Designing a nanobody against a HigA family antidote protein

The target is a HigA family addiction module antidote protein from Alphaproteobacteria: MPRTRTHPGEVLREEFMKPLNLSANALALALRVPATRIGDIIRTEKPRAVTADTAIRLARYFGTSPEFWLNLQSAYDLSCTLADRGAAIERDVRPRKEVAA

The starting nanobody, numbered sequentially along its chain, is: EVQLVESGGGLVQPGGSLRLSCAASGRNFTPINMGWFRQAPGQEREFVALITPIYGPADYSDSAKGRFTISRDNAKNTVYLQMNSLKPEDTGVYFCAARAASPDLERYWGQGTQVTVSS

Predicted structure:
């Protein structure tokens, strides 16, 4: 179901790695992380989350802020959770009635 | 062979707005990310904003967040920086930057456009 936001791994793969001809192995070496970490982040199925550590490394290498990567991850996680559990959460958790005061 | 041409700079009062443009041209030029940096006299060039070409997420410096908006027109290979609520500390030369699709991580710079915020 294509209702989720774009995972930061897709942005990394399509907008940074491919245009620069960077393989997962080459990027992992440059970032000083295991190659499997990069592969897991950029894969299309069940992509791994970008952690704060990885975001800082990506930011330094590519010249972004760390928040660029973390905000993408946060938006992805929220979109997935709303799709999977949003209705159940809305049923189970009632708003506090303080807003009208 | 590869050219970035900025425009839209000028003199503006505090609280005012300016819109910068940067057109990219050149054979075999394929920018990955485009963005803006700025430099005040006696200071190092500092990051302002960037935008990616496909999905279009943007990144901003802390000083730009909430006041500046970067956008792009891929058909024209042009990026824009809408600068609102300008302050004297925004004064400087604004440089367009683009990174070519190259294993060397090359970055191309425009000549810069002067932005002066003064009463």
């Amino acid at each position: 179901m294509p209702r989720t936001r774009t995972h930061p791994g897709e942005v990394l793969r399509e907008e940074f790695m491919k245009p620069l001809n960077l393989s997962a192995n080459a990027l992992a070496l440059a970032l000083r992380v295991p190659a499997t970490r990069i592969g897991d982040i950029i894969r299309t199925e069940k992509p791994r989350a970008v952690t704060a550590d990885t975001a800082i490394r990506l930011a330094r290498y590519f010249g972004t802020s760390p928040e660029f990567w973390l905000n993408l991850q946060s938006a992805y996680d929220l979109s997935c959770t709303l799709a999977d559990r949003g209705a159940a959460i809305e049923r189970d958790v009632r708003p506090r009635k303080e807003v009208a005061a | 062979e590869v050219q970035l041409v900025e425009s839209g700079g000028g003199l503006v009062q505090p609280g005012g707005s300016l819109r910068l443009s940067c057109a990219a041209s050149g054979r075999n030029f394929t920018p990955i990310n485009m963005g803006w940096f700025r430099q005040a006299p006696g200071q190092e060039r500092e990051f302002v904003a960037l935008i990616t070409p496909i999905y279009g997420p943007a990144d901003y410096s802390d000083s730009a967040k909430g006041r500046f908006t970067i956008s792009r027109d891929n058909a024209k290979n042009t990026v824009y920086l809408q600068m609102n609520s300008l302050k004297p500390e925004d004064t400087g030369v604004y440089f367009c930057a683009a990174r070519a699709a190259s294993p060397d991580l090359e970055r191309y710079w425009g000549q810069g456009t002067q932005v002066t915020v003064s009463s």

Every structure and outcome here is a computational prediction, untested by experiment.

Design 1. Problem: In the binder's CDR2, I54 lies against target E14 and E15, and its backbone hydrogen-bonds to E15. What does I54N do? Solution: The replacement is predicted to be strongly deleterious, and no reliable binding pose emerges. Asparagine still has a backbone to offer, so the side chain probably matters: a short amide may cover the glutamates' carbon stems poorly. The starting design remains the incumbent, the best so far.

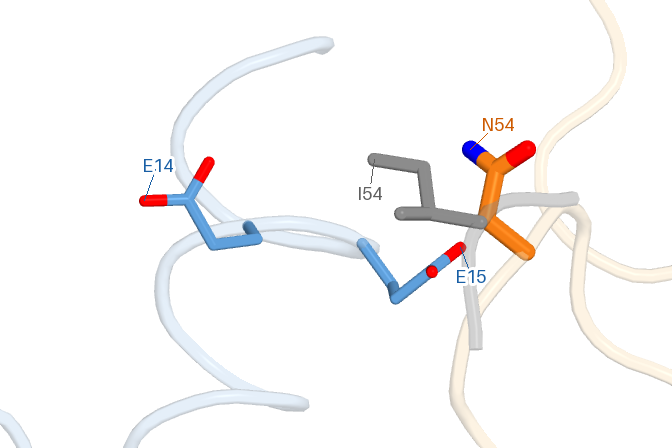
I54N beside target E14 and E15, with the old side chain gray, the new one orange and target residues blue. Only one of the repeated predictions is pictured each time, with dashes for its possible hydrogen bonds; some don't hold up in repeat predictions, and the text doesn't count them.

Design 2. Problem: Also in CDR2, T52 hydrogen-bonds to target E15 and touches F16. Y55 lies along target T6, V11, E14 and E15, bonding to E10 and, through its backbone, to E15. D59 bonds to target S65 and touches F68. How does T52N+Y55R+D59N fare? Solution: The set is predicted to be strongly deleterious, leaving the binder's placement uncertain. Much of the hydrogen bonding is disturbed at once, so no single replacement can be blamed.

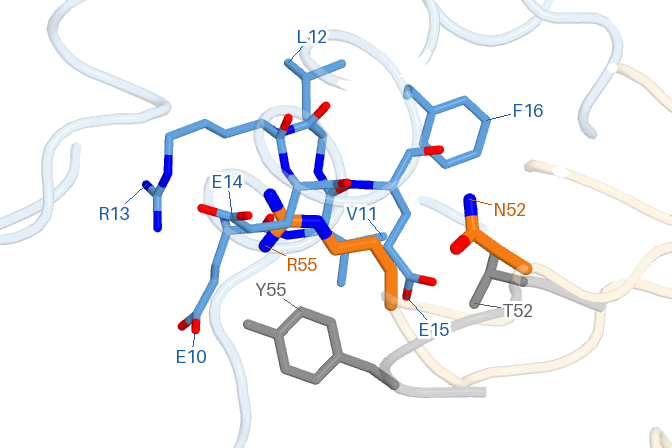
Y55R and T52N, overlaid on the earlier pose, with target residues E10 through F16.

Design 3. Problem: Binder G56, in CDR2, only grazes target E15. What follows from G56L? Solution: A strongly deleterious effect is predicted, with no dependable pose. So slight a contact does not explain this. Glycine may permit a backbone turn that leucine resists, or the added side chain may lack room.

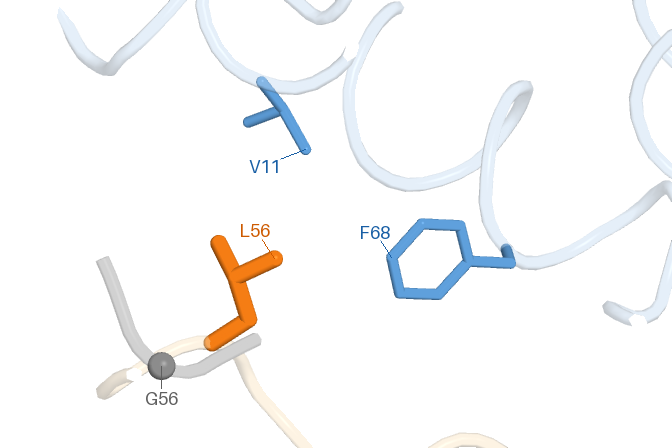
G56L with target V11 and F68.

Design 4. Problem: At the start of CDR2, binder L50 rests against T64 in a target loop. What is the effect of L50A? Solution: It is predicted to be strongly deleterious, and the complex cannot be modelled with confidence. Alanine probably leaves a gap beside T64, and it may also give less support to the binder's own loops.

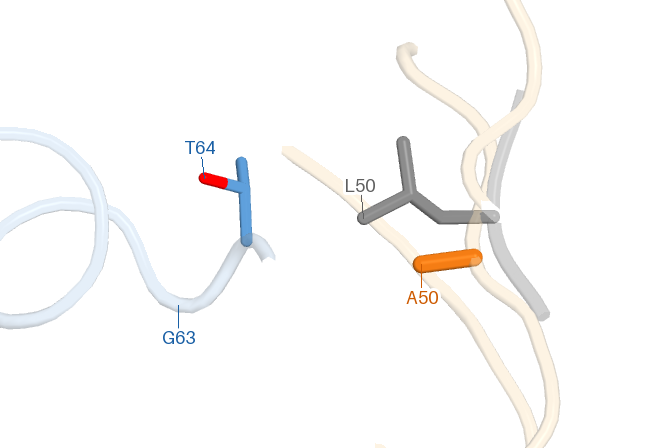
L50A with target G63 and T64.

Design 5. Problem: In CDR1, binder N33 contacts target F16. How does N33L compare? Solution: This replacement is predicted to be beneficial and gives a new incumbent. L33 still meets F16, while binder D59 loses its close packing with target S65. Leucine is about the size of asparagine but nonpolar, which likely suits an aromatic neighbor better.

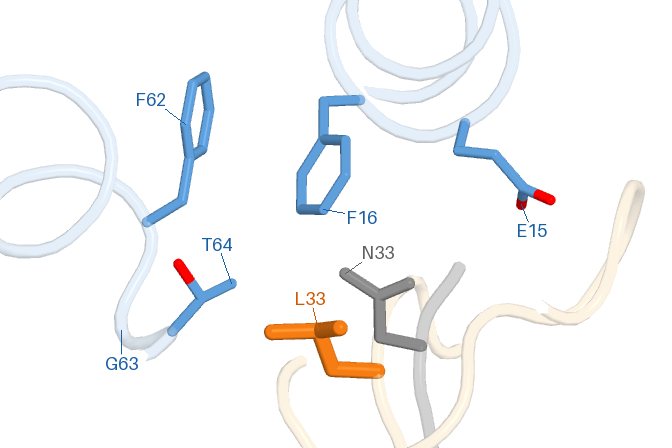
N33L with target E15, F16, F62, G63 and T64.

Design 6. Problem: Binder T52 now touches target F68 as well as E15 and F16. Its neighbor P53 brushes E15, and R99 in CDR3 has only marginal contact with target F62 and G63. What happens with T52M+P53Q+R99H? Solution: The prediction is strongly deleterious, with no credible pose. Methionine cannot reproduce threonine's hydrogen bond to E15, which makes it a plausible cause, though the other replacements may contribute.

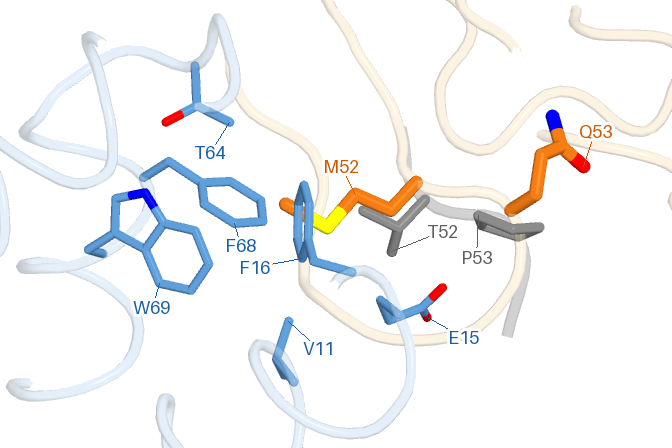
T52M and P53Q, overlaid on the earlier pose, with target V11, E15, F16, T64, F68 and W69.

Design 7. Problem: Binder P53 and R99 sit at the fringe of the contact, while I54 lies against target E15 and bonds to it through the backbone. What does P53R+I54K+R99L do? Solution: Together they are predicted to be beneficial, and the design becomes the incumbent. R53 makes a backbone hydrogen bond to E15, plausibly because it has the amide hydrogen that proline lacks. K54 keeps the E15 contacts and adds a salt bridge to target E14; unlike asparagine, lysine has a long carbon stem and a positive tip. L99 only skims target F62. The credit cannot be divided among them.

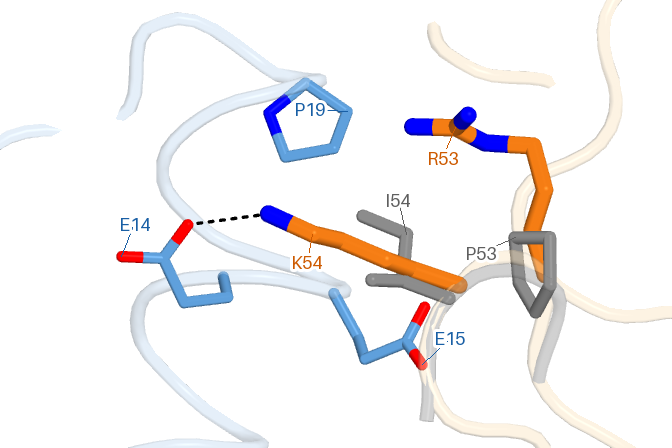
I54K and P53R with target E14, E15 and P19.

Design 8. Problem: In CDR3, binder A101 touches target P19. What comes of A101L? Solution: The replacement is predicted to be deleterious, so the incumbent stands. L101 reaches target L20 as well as P19, but binder Y55 loses contact with target T6. The extra bulk may nudge the binder out of position in this setting, so an added contact need not be a gain.

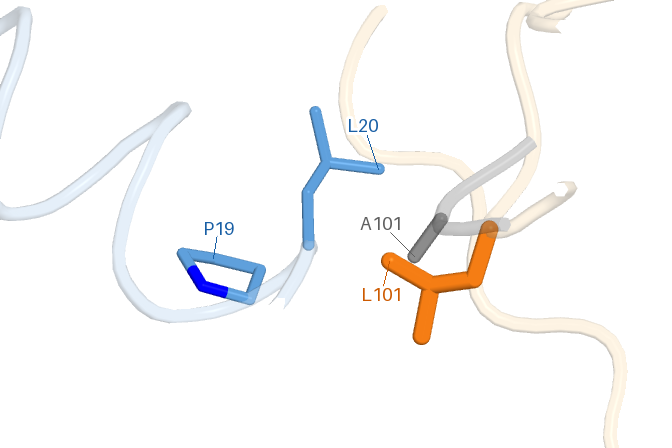
A101L with target P19 and L20.

Design 9. Problem: Binder I32 in CDR1 touches target F16, P19 and L20. In CDR3, A101 touches P19, and L105 touches L20 and Y61. How does I32V+A101L+L105I fare? Solution: The combination is predicted to be beneficial and takes over as incumbent. V32 keeps P19 and L20, L101 rests on L20, and I105 meets L20 and L22. Binder L99 also settles against target F62. Since A101L alone was deleterious, one or both companions presumably help, perhaps by making room for the leucine around L20.

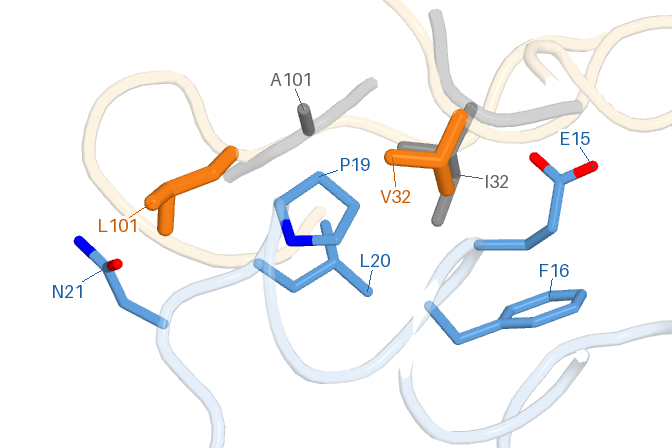
I32V and A101L with target E15, F16, P19, L20 and N21.

Design 10. Problem: Binder Y55 spans target E10, V11, E14 and E15, D59 hydrogen-bonds to target S65, and L101 touches target L20. What is the result of Y55P+D59I+L101F? Solution: A strongly deleterious result is predicted, and no trustworthy pose is found. Proline lacks both tyrosine's hydroxyl and its backbone amide hydrogen, isoleucine has no polar side chain for S65, and phenylalanine adds bulk. Any of these could be responsible.

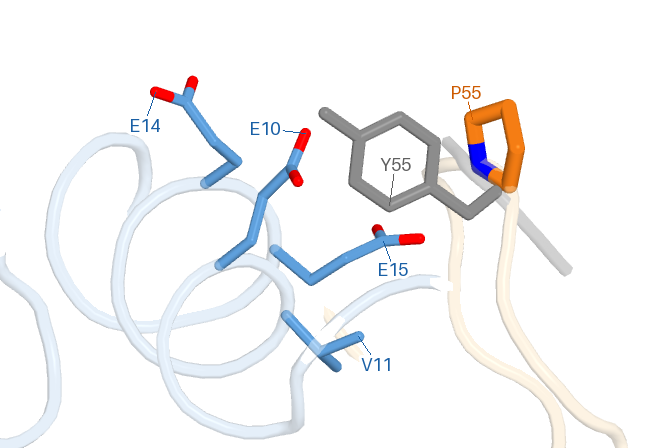
Y55P, overlaid on the earlier pose, with target E10, V11, E14 and E15.

Design 11. Problem: Binder A58, in CDR2, makes only glancing contact with target F68. What does A58W bring? Solution: It is predicted to be strongly deleterious. W58 engages F68 no better than alanine does. Binder L50 and R107 pick up target T64 and G63, but K54 and Y55 lose their contacts with target E14, and D59 loses its bond to the S65 backbone. The large ring probably disturbs how CDR2 sits.

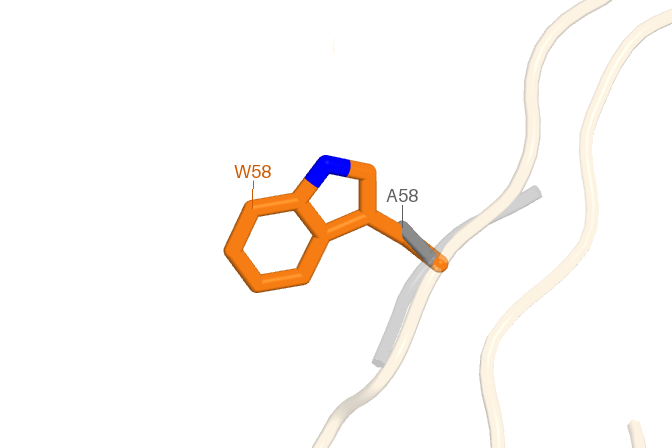
A58W, with no target residue near enough to be drawn.

Design 12. Problem: The ring of binder Y55 lies along the target helix from E10 to E15, hydrogen-bonding to E10, while its backbone bonds to E15. How does Y55N alone compare? Solution: The prediction is deleterious. N55 retains only the backbone bond, and the salt bridge from binder K54 to target E14 also disappears. Tyrosine's reach and flat surface seem to secure this stretch and steady the neighboring lysine.

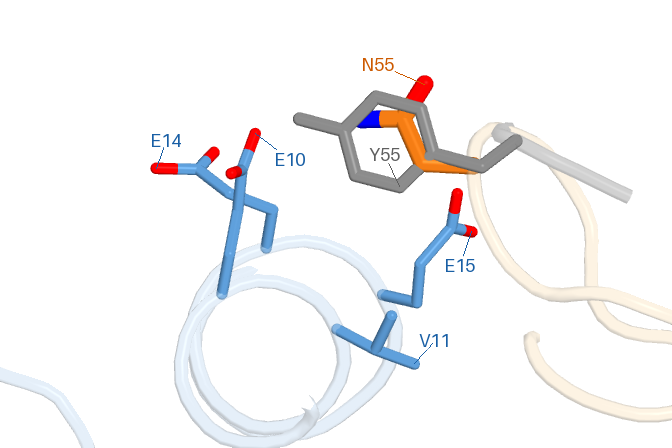
Y55N with target E10, V11, E14 and E15.

Design 13. Problem: Binder T52 hydrogen-bonds to target E15 while nestling against F16 and F68. What does T52N do by itself? Solution: It is predicted to be strongly deleterious, with no well-defined pose. Asparagine can donate a hydrogen bond, but it probably fits poorly beside the aromatic rings, where threonine offers a compact hydroxyl and methyl. This replacement could by itself account for the outcome of design 2.

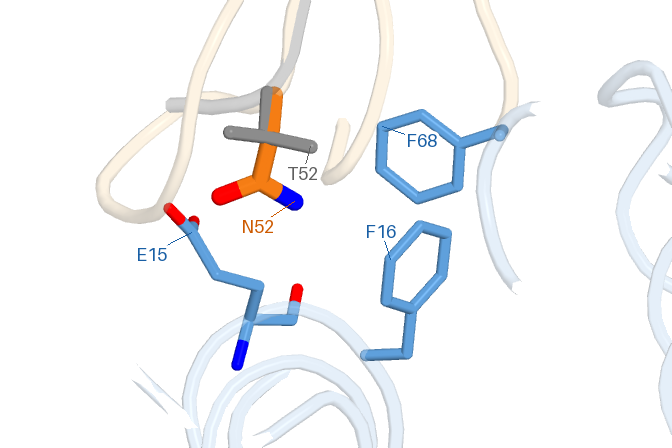
T52N, overlaid on the earlier pose, with target E15, F16 and F68.

Design 14. Problem: The incumbent's T52 sits among target E15, F16 and F68. What happens with T52H? Solution: This too is predicted to be strongly deleterious, and the binder shifts. H52 touches E15 and F68 without the hydrogen bond. Binder R53 gains a salt bridge to E15 and P57 reaches target N71, but L33 moves from F16 to F68, and V32 leaves P19 and L20. The ring appears too large for the site, displacing CDR1 from its hydrophobic patch.

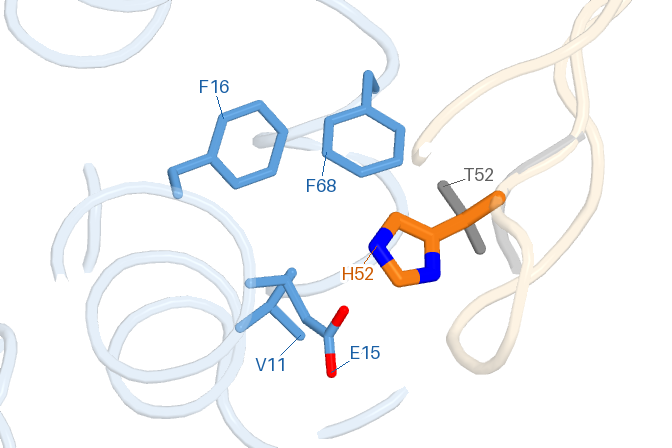
T52H, with the old binder overlaid on the new pose, beside target V11, E15, F16 and F68.

Design 15. Problem: Binder T52 bonds to target E15, K54 pairs with target E14, and L101 touches target L20. How does T52S+K54N+L101V fare? Solution: The trio is predicted to be strongly deleterious and yields no reliable pose. Serine keeps the hydroxyl but drops the methyl, asparagine gives up length and charge, and valine has less reach. Position 54 is a suspect given design 1, but the effects are not separated here.

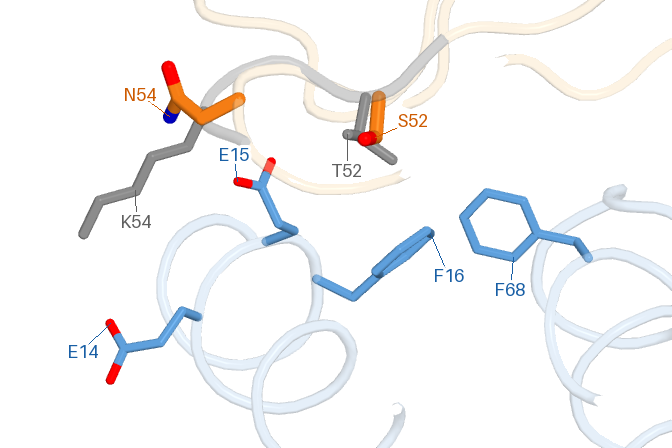
T52S and K54N with target E14, E15, F16 and F68.

Design 16. Problem: Binder L33 leans on target F16. What is the effect of L33V? Solution: A deleterious effect is predicted. V33 still touches F16, and binder L50 gains contact with target T64, so the contacts alone do not explain the drop. Valine, shorter and branched nearer the backbone, probably fills the space less well. Nonpolar character and length both seem to count here.

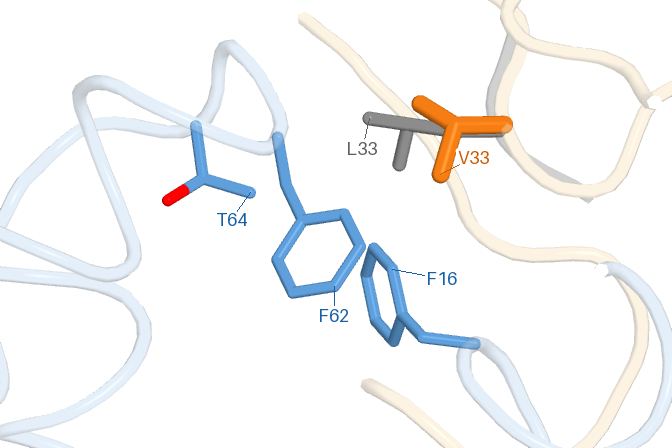
L33V with target F16, F62 and T64.

Design 17. Problem: In CDR2, binder P57 rests against target F68. What does P57I do? Solution: The replacement is predicted to be beneficial, and it is carried forward. I57 keeps F68 and also touches target V11 and L72. Its branched hydrocarbon side chain likely covers this nonpolar patch between helices more fully than the proline ring.

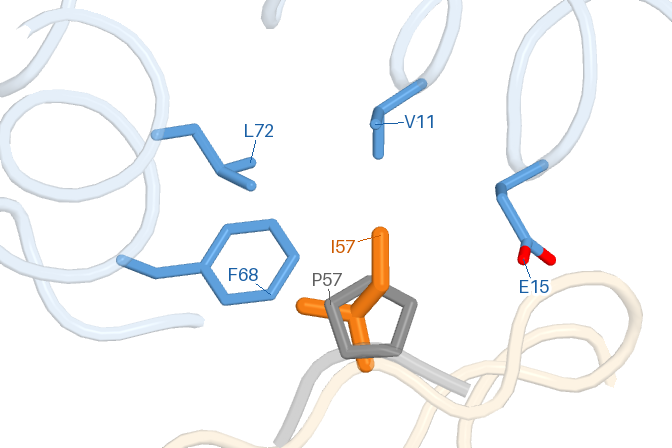
P57I with target V11, E15, F68 and L72.

Design 17 is the best overall. It carries I32V+N33L+P53R+I54K+P57I+R99L+A101L+L105I, is predicted to be far better than the start, and has a confidently modelled interface.

Its sequence is: EVQLVESGGGLVQPGGSLRLSCAASGRNFTPVLMGWFRQAPGQEREFVALITRKYGIADYSDSAKGRFTISRDNAKNTVYLQMNSLKPEDTGVYFCAALALSPDIERYWGQGTQVTVSS

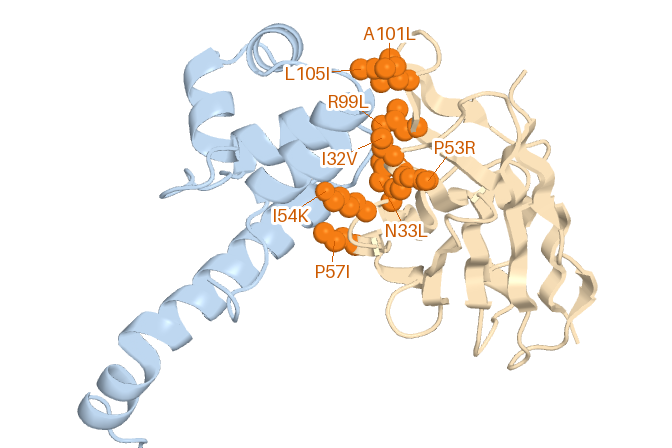
The final complex, with the target pale blue, the binder pale orange and the side chains that differ from the start as orange spheres.

What does this target want from a binder? The predictions favor a CDR2 fitted closely to the acidic helix face formed by target E10, E14 and E15. That means a compact threonine at binder position 52 bonding to E15, backbone bonds to E15 from 53 through 55, a long side chain at 54, with lysine able to pair with E14, and tyrosine at 55 reaching E10. Binder D59 anchors the target's S65 loop, though it is never varied alone.

Around this polar core, the predictions favor aliphatic side chains of matched size: leucine at binder 33 against target F16, and isoleucine at 57 against target V11, F68 and L72. Binder V32, L101 and I105 surround target L20 and are supported only as a group, while L99, against target F62, also arrives in a combination.

The predictions disfavor asparagine at binder 52, 54 or 55, histidine at 52, bulky replacements for G56 or A58, shortening L33 or L50, and enlarging position 101 without adjusting the residues around it.